# Mutating a minibinder against an HD domain-containing protein

The target is an HD domain-containing protein from an uncultured bacterium.

Target sequence: MSNIVNQATEFAKAEYAKHDPMHRWDHVEQVMDMALYLEDFYRDETDPEVLRLAVIFHDIWYENYDEHADRSVDVAIDFLKIKSYPEEKIALVTRAMLDHSWPHRRRDWDSRTMEWKIIYDSDKFHLALSPSWYDKYFSQLYLPETKIKVQEKRNEILC

Starting binder: MTAKEILEEMQKVIDEGGDPETYNLLRGQLDLVIEDMEPDSEERRRAKEDHNAFIRSEIAARQ

Modelled complex:
Amino acid sequence: MSNIVNQATEFAKAEYAKHDPMHRWDHVEQVMDMALYLEDFYRDETDPEVLRLAVIFHDIWYENYDEHADRSVDVAIDFLKIKSYPEEKIALVTRAMLDHSWPHRRRDWDSRTMEWKIIYDSDKFHLALSPSWYDKYFSQLYLPETKIKVQEKRNEILC
Amino acid sequence: MTAKEILEEMQKVIDEGGDPETYNLLRGQLDLVIEDMEPDSEERRRAKEDHNAFIRSEIAARQ
């Protein structure tokens, strides 16, 4: 995996540390773990670098509910341009980061990339494990592999 | 849980030196509760304002 992902990781760790005493980088790590698991099933449809960069940056700015997706994209663009990352790949990263909020998610879901779907499912995975939210979020997951993994984890918990 | 109840639980986690995993789960639940509200509703507007005020207070506390 490329130097740009390592550089983005170090930058993002510092930025997340500024914004959340409850360690939002831990959340990024949880999302990354699940995203890499899902990537294995969709290698022909994903750019590994785009996926990793999008996960790293997806919540990096979170001071306002409505603006956080757009502001996080701005942070990603600024960082990647400073590093002379190719413009066409920057566009793919920003597309993978698109606002996952309802109703924006529902409006454009057919045009979403595989990276976007992987990140959405990875972000919601732990919520789908919750007894209070299982019925709602299980049906909203995009990928069958995420649904299978949720069911496996819930079976382990219930045993 | 309502958005207000979730924010109160998030504050409790912080006040008690609680588990970051629990806090992040509550944050995710709050986003989903707001996400499920009608777009343009007064309820959603208030919930978003309360969420934003809570987050700004968290950021300010770190400075």
């Amino acid at each position: 995996m490329s130097n740009i992902v390592n550089q983005a990781t170090e930058f993002a760790k510092a930025e997340y540390a500024k914004h959340d005493p409850m360690h939002r980088w831990d959340h990024v790590e949880q999302v990354m773990d699940m995203a890499l698991y899902l990537e294995d099933f969709y290698r022909d449809e994903t750019d590994p670098e785009v996926l990793r960069l999008a996960v790293i940056f997806h919540d990096i700015w979170y001071e306002n509910y409505d603006e956080h997706a757009d502001r996080s994209v701005d942070v990603a663009i600024d960082f990647l341009k400073i590093k002379s990352y190719p413009e066409e790949k920057i566009a793919l990263v920003t597309r993978a980061m698109l606002d996952h909020s309802w109703p924006h998610r529902r409006r454009d879901w057919d045009s979403r990339t595989m990276e976007w779907k992987i990140i959405y499912d990875s972000d919601k995975f732990h919520l789908a494990l919750s007894p209070s939210w299982y019925d709602k979020y299980f049906s909203q997951l995009y990928l069958p592999e995420t649904k299978i993994k949720v069911q496996e984890k819930r079976n382990e918990i219930l045993c | 849980m309502t958005a207000k109840e979730i924010l109160e639980e998030m504050q409790k986690v912080i006040d008690e030196g609680g588990d970051p995993e629990t806090y992040n789960l509550l944050r995710g639940q709050l986003d989903l509760v707001i996400e499920d509200m009608e777009p343009d509703s007064e309820e959603r507007r208030r919930a978003k304002e309360d969420h934003n005020a809570f987050i700004r207070s968290e950021i300010a506390a770190r400075q």

All structures and binding outcomes here come from computation, not from measurement.

## Step 1: P20L and N52R

The starting design, our current lead, has no reliable placement on the target. What happens when its Pro20 (helix 2) becomes leucine and Asn52 (helix 3) becomes arginine?

Prediction: The pair is expected to hurt. The placement remains uncertain, so contacts cannot explain why.

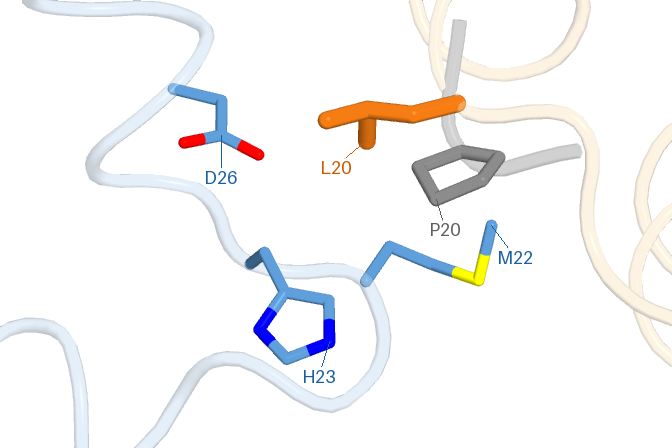
P20L near target Met22, His23 and Asp26, with the old side chain gray, the new one orange and target residues blue. Only one of the repeated predictions is pictured each time, with dashes for its possible hydrogen bonds; only those that persist from model to model count as bonds in the text.

## Step 2: G28L and D36T

Binder Gly28 and Asp36, in helix 2, have no established partners. How do leucine and threonine fare there?

Prediction: These mutations are predicted to be harmful, again with no dependable complex to interpret.

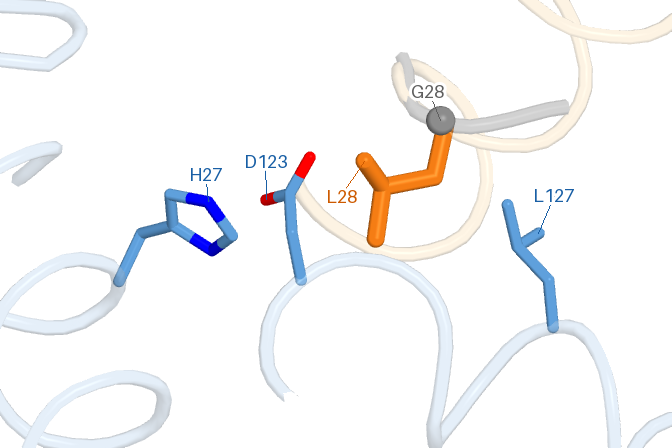
G28L near target His27, Asp123 and Leu127.

## Step 3: G28A and I55L

What if binder Gly28 gains just a methyl group, while Ile55 in helix 3, also without known contacts, becomes its isomer leucine?

Prediction: This too is expected to hurt. The binder still does not settle, and the starting design remains the current lead.

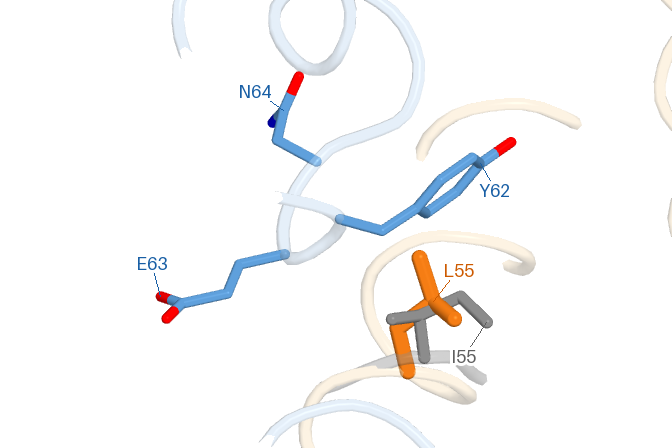
I55L near target Tyr62, Glu63 and Asn64.

## Step 4: M10Y

Binder Met10, in helix 1, has no defined partner. What does tyrosine do in its place?

Prediction: M10Y is predicted to be very helpful and is carried forward. The binder now adopts a definite position, with Tyr10 against target Pro21 and Met22 and hydrogen-bonded to the Met22 backbone. A rigid ring with a polar tip probably anchors this loop better than flexible methionine can.

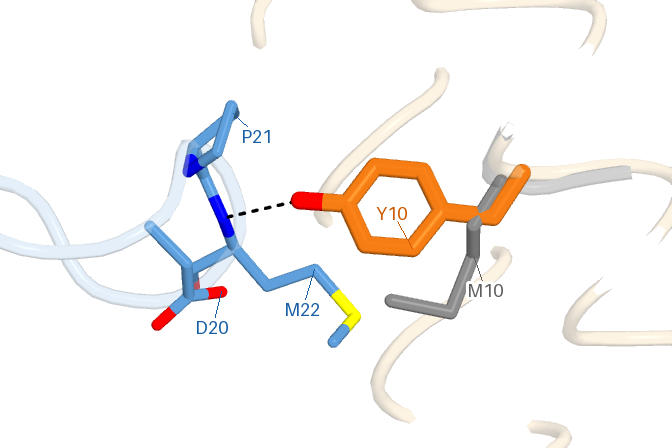
M10Y beside target Asp20, Pro21 and Met22.

## Step 5: K48F and H51Y

In helix 3, binder Lys48 lies against target Tyr65 and forms a salt bridge with Asp66. Binder His51 hydrogen-bonds to target Tyr62 and touches Tyr65. How do phenylalanine and tyrosine compare?

Prediction: The pair is expected to hurt badly, and the binder loses its defined position. Phenylalanine cannot form the salt bridge, and the larger rings may crowd the target's tyrosines, though neither cause is isolated.

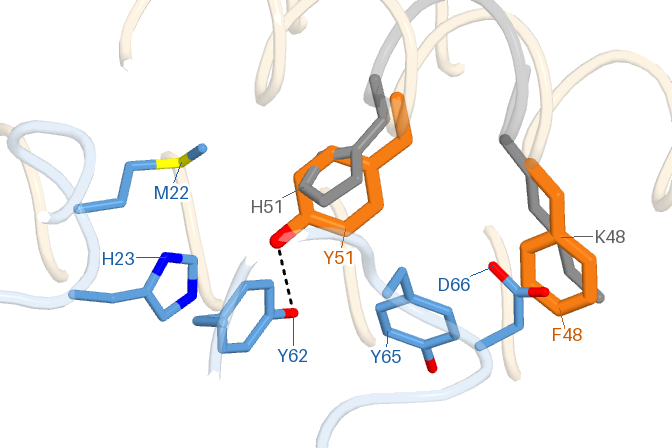
H51Y and K48F near target Tyr62, Tyr65 and Asp66.

## Step 6: N24F and H51L

Binder Asn24, in helix 2, hydrogen-bonds to target Gln30, while binder His51 meets target Tyr62 and Tyr65. What follows when both become hydrophobic?

Prediction: The combination is predicted to be helpful and joins the current lead. Phe24 nestles among target His27, Gln30, Phe125 and His126, and Leu51 keeps the Tyr65 contact. Binder Pro20, Glu21 and Leu25 gain partners, while Arg27 and Ile59 each lose one. Burying a ring in this aromatic patch plausibly outweighs the lost side-chain hydrogen bonds, but the two mutations share the credit.

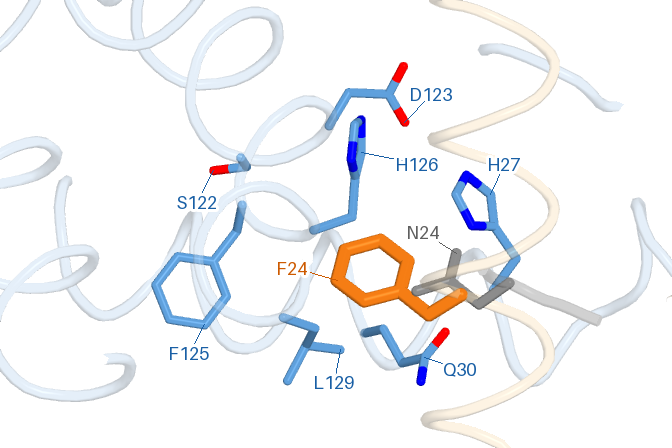
N24F among target His27, Gln30, Phe125 and His126.

## Step 7: P20H

The backbone of binder Pro20 now hydrogen-bonds to target Gln30. What is the effect of histidine here?

Prediction: P20H is expected to hurt greatly. His20 hydrogen-bonds to target Asp26, but the Gln30 bond disappears and binder Phe24 slips off target Phe125. Proline's rigidity may position the start of helix 2.

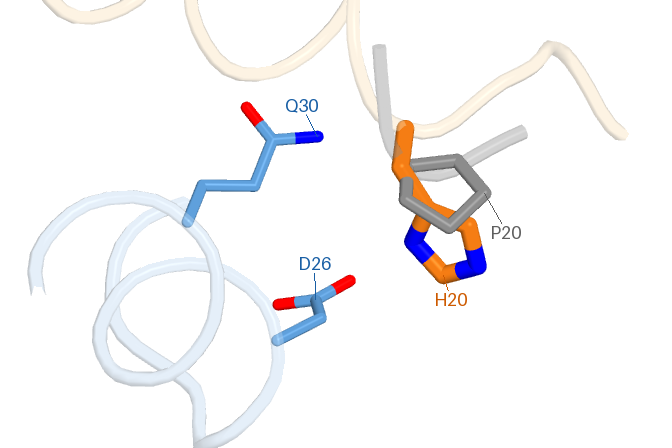
P20H beside target Asp26 and Gln30.

## Step 8: E21S and V33R

In helix 2, binder Glu21 rests on target Leu129 and pairs with Lys153, while binder Val33 touches target Trp133. How do serine and arginine perform?

Prediction: They are predicted to be very harmful. Arg33 stays on Trp133, but Ser21 finds no lasting partner. Binder Arg27 gains contacts, yet Pro20, Phe24 and Leu25 lose their holds on target Gln30, Phe125 and Leu129, suggesting that helix 2 shifts.

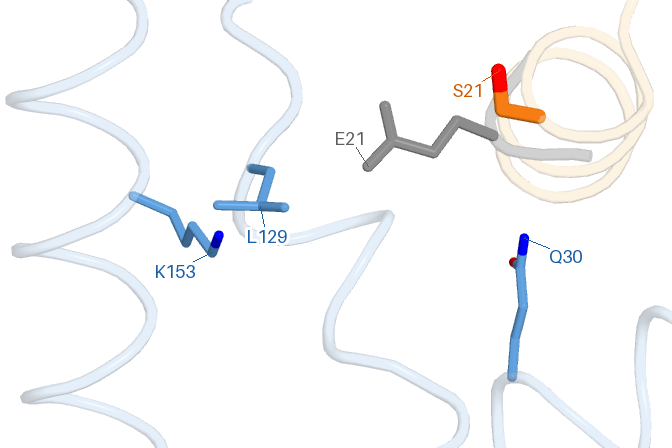
E21S near target Gln30, Leu129 and Lys153.

## Step 9: E21H and L32A

Binder Leu32, in helix 2, sits among target Lys124, His126, Trp133 and Tyr137. What if it shrinks to alanine while Glu21, the partner of target Leu129 and Lys153, becomes histidine?

Prediction: Expect this pair to hurt severely. His21 only grazes target Gln30. Ala32 keeps Trp133 and Tyr137 and meets Leu127, but leaves Lys124 and His126. Binder Pro20, Phe24 and Leu25 lose the same contacts as in step 8, hinting that Glu21 helps seat them, although an underfilled pocket could also contribute.

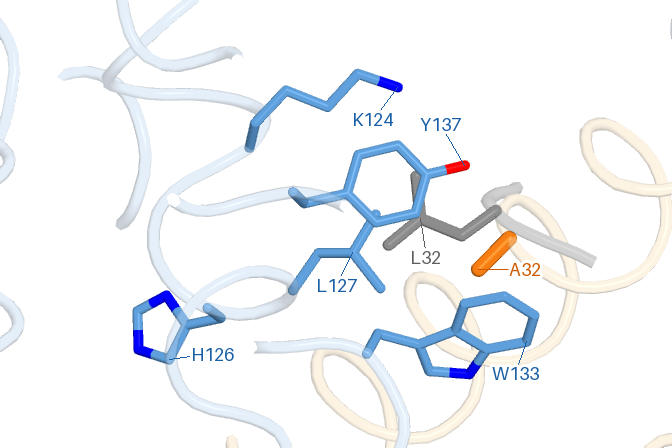
L32A among target Lys124, His126, Leu127, Trp133 and Tyr137.

## Step 10: I14V and N52S

Binder Ile14, in helix 1, touches target Pro21. Binder Asn52 lies on target Asn64 and hydrogen-bonds to the Tyr65 backbone. What comes of shortening both?

Prediction: The result is predicted to be strongly harmful. Val14 still reaches Pro21, but Ser52 merely brushes target Glu63 and Asn64. The backbone bond is absent in this combination, which may account for part of the decline.

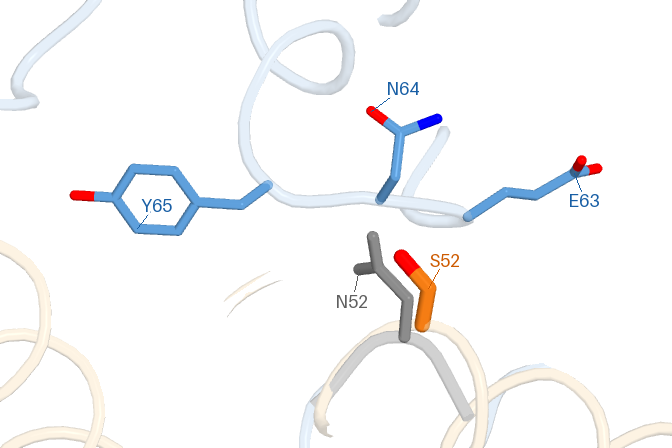
N52S beside target Glu63, Asn64 and Tyr65.

## Step 11: I34Y

Binder Ile34, in helix 2, leans on target Tyr65. How does a tyrosine fare in that spot?

Prediction: I34Y is expected to hurt badly, leaving no reliable complex. The site may be fitted to isoleucine's particular size and shape.

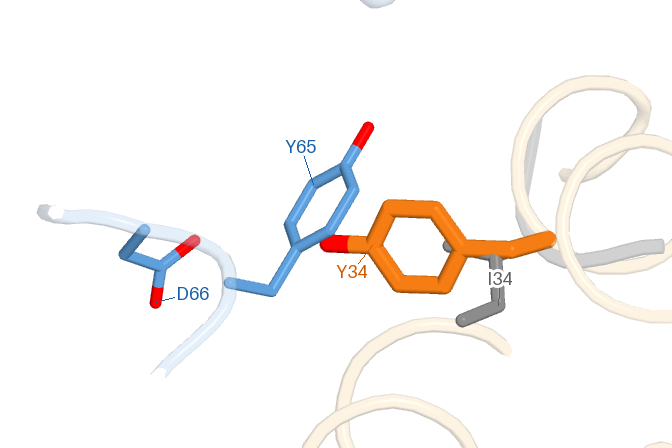
I34Y near target Tyr65 and Asp66.

## Step 12: Q11R

Binder Gln11, in helix 1, makes no persistent target contact. What does a positive charge do here?

Prediction: Q11R is predicted to be harmless but brings no clear gain, so it is not kept. Arg11 also stays clear of the target, which probably explains the indifference.

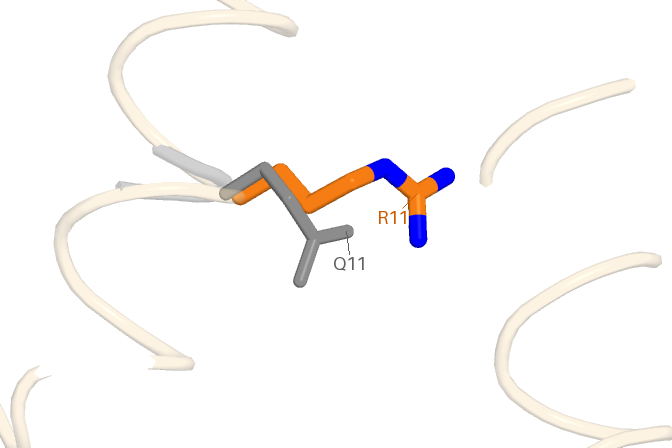
Q11R, with no target residue close enough to draw.

## Step 13: E8A and N52S

Binder Glu8, in helix 1, has no regular target partner, whereas Asn52 engages target Asn64 and the Tyr65 backbone. What about alanine and serine, respectively?

Prediction: This pairing is predicted to be very harmful. Ala8 stays off the target, and Ser52 again misses the backbone bond. Binder Leu32 and Asp36 also lose target Lys124 and Lys136, so the disturbance seems to reach helix 2.

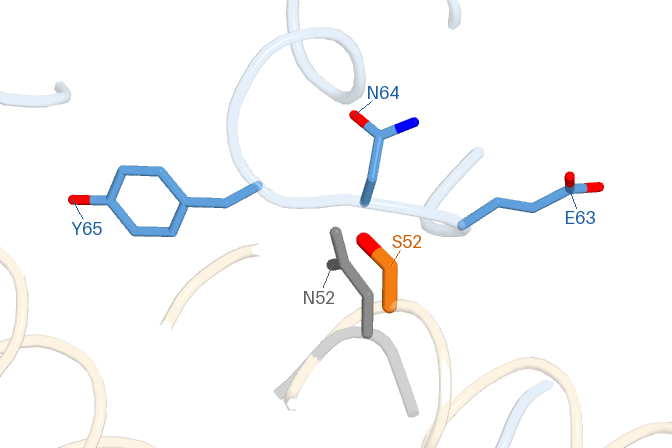
N52S near target Glu63, Asn64 and Tyr65.

## Step 14: L7I and R44V

Binder Leu7, in helix 1, skims target Met22. Binder Arg44, in helix 3, lies against target Trp102 and hydrogen-bonds to its backbone. How do isoleucine and valine compare?

Prediction: Together they are expected to hurt greatly. Neither holds a target contact, and binder Phe24 loses target His27 and Phe125. Valine lacks arginine's reach and side-chain hydrogen-bond donors, a likely cause, though L7I may contribute.

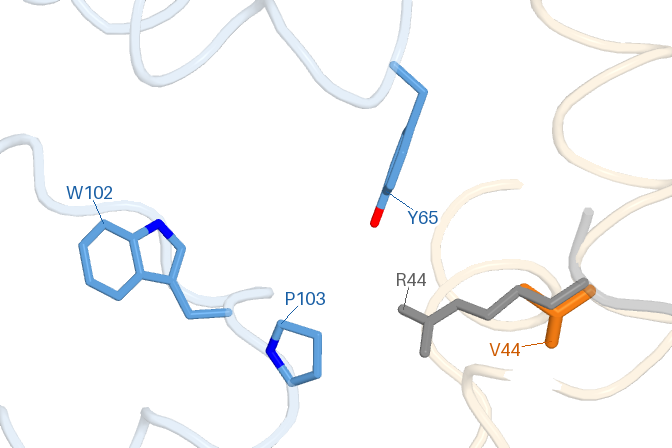
R44V near target Tyr65, Trp102 and Pro103.

## Step 15: I6L and N52S

Binder Ile6, in helix 1, has no stable target contact, and Asn52 still engages target Asn64 and Tyr65. What happens with leucine at 6 and serine at 52?

Prediction: The pair is expected to help and enters the current lead. This time Ser52 keeps both the Asn64 contact and the Tyr65 backbone bond. Binder Tyr10 adds a hydrogen bond to target Asp20, and binder Tyr23 and Arg27 settle on target Met22 as Phe54 leaves it. The salt bridges from binder Glu21 to target Lys153 and binder Glu35 to target Arg105 disappear.

Leu6 stays off the target, so it may adjust the binder's own packing enough for serine to reach. I6L is never tested alone, but steps 10 and 13 show that the outcome with serine depends on the accompanying mutation.

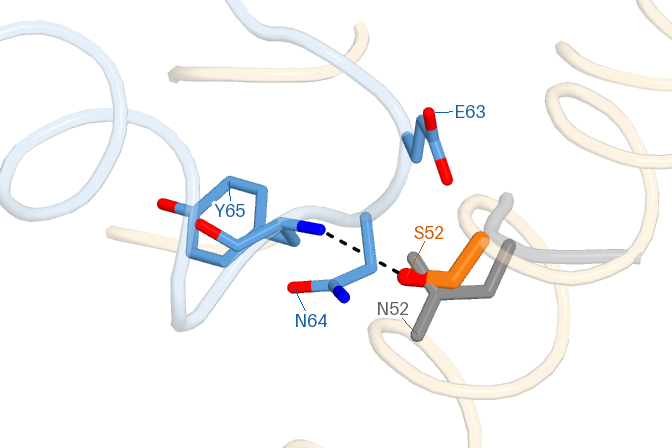
N52S alongside target Glu63, Asn64 and Tyr65.

## Step 16: L30I and I34V

In helix 2, binder Leu30 contacts target Met22, and binder Ile34 contacts target Tyr65. What do these conservative swaps do?

Prediction: They are predicted to be severely harmful, and the binder's position becomes uncertain. With step 11, this suggests a close fit at position 34, although altered branching at 30 could equally be responsible.

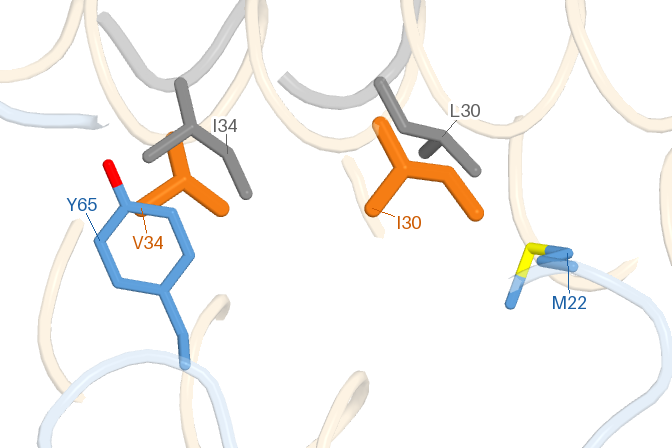
I34V and L30I near target Met22 and Tyr65.

## Step 17: Q29D and I55Y

Binder Gln29, in helix 2, lightly touches target Pro131, Ser132 and Trp133. Binder Ile55 sits against target Asp20, Tyr62 and Glu63. How do aspartate and tyrosine fare?

Prediction: The pair is expected to hurt badly, with no dependable placement remaining. Tyrosine may not fit at 55, or the new charge at 29 may be unwelcome; the two cannot be separated.

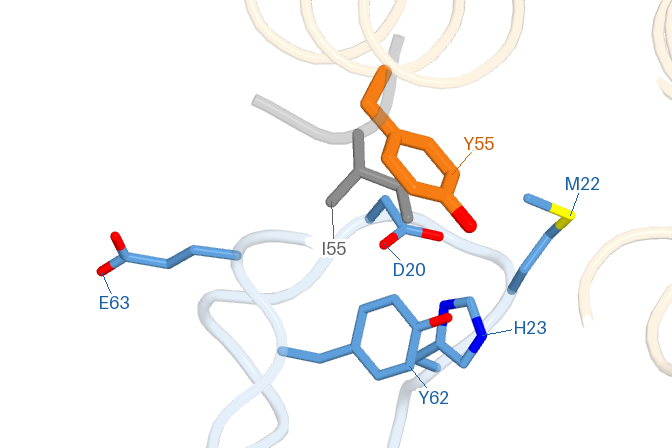
I55Y near target Asp20, Tyr62 and Glu63.

## What this target wants from a binder

The best design is the one from step 15. It carries I6L, M10Y, N24F, H51L and N52S, and is predicted to bind far better than the start.

Final binder: MTAKELLEEYQKVIDEGGDPETYFLLRGQLDLVIEDMEPDSEERRRAKEDLSAFIRSEIAARQ

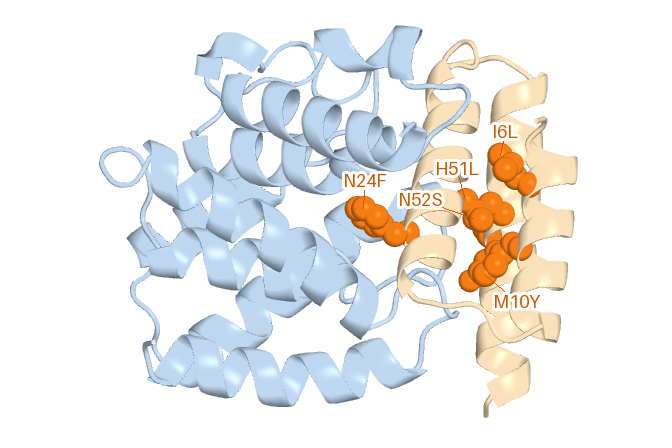
The final complex, with the target pale blue, the binder pale orange and side chains that differ from the start as orange spheres.

The predictions favor a hydrogen-bonding aromatic at binder position 10, the only gain traced to a single mutation. Tyr10 grips the target's Asp20–Met22 loop, supported by binder Ile14, Tyr23 and Leu30.

Along helix 2, they favor proline at 20, an aromatic at 24 against target His27, Phe125 and His126, and leucine at 32 by target Trp133 and Tyr137. Binder Glu21 rests on target Leu129, and its salt bridge appears dispensable. Around target Tyr62 and Tyr65, medium-sized aliphatic residues suit binder positions 34, 51 and 55.

Polar contacts complete the modelled interface. Binder Arg27, Glu35, Asp36 and Lys48 pair with target Asp123, Lys124, Lys136 and Asp66, respectively. Binder Arg44 and Ser52 hydrogen-bond to the target backbone at Trp102 and Tyr65, with serine favored only alongside Leu6.

The predictions argue against histidine at 20 and tyrosine at 34. Less certainly, since these changes come in pairs, they discourage bulky rings at 48, 51 and 55, shortening 32, 34 or 44, and replacing Glu21.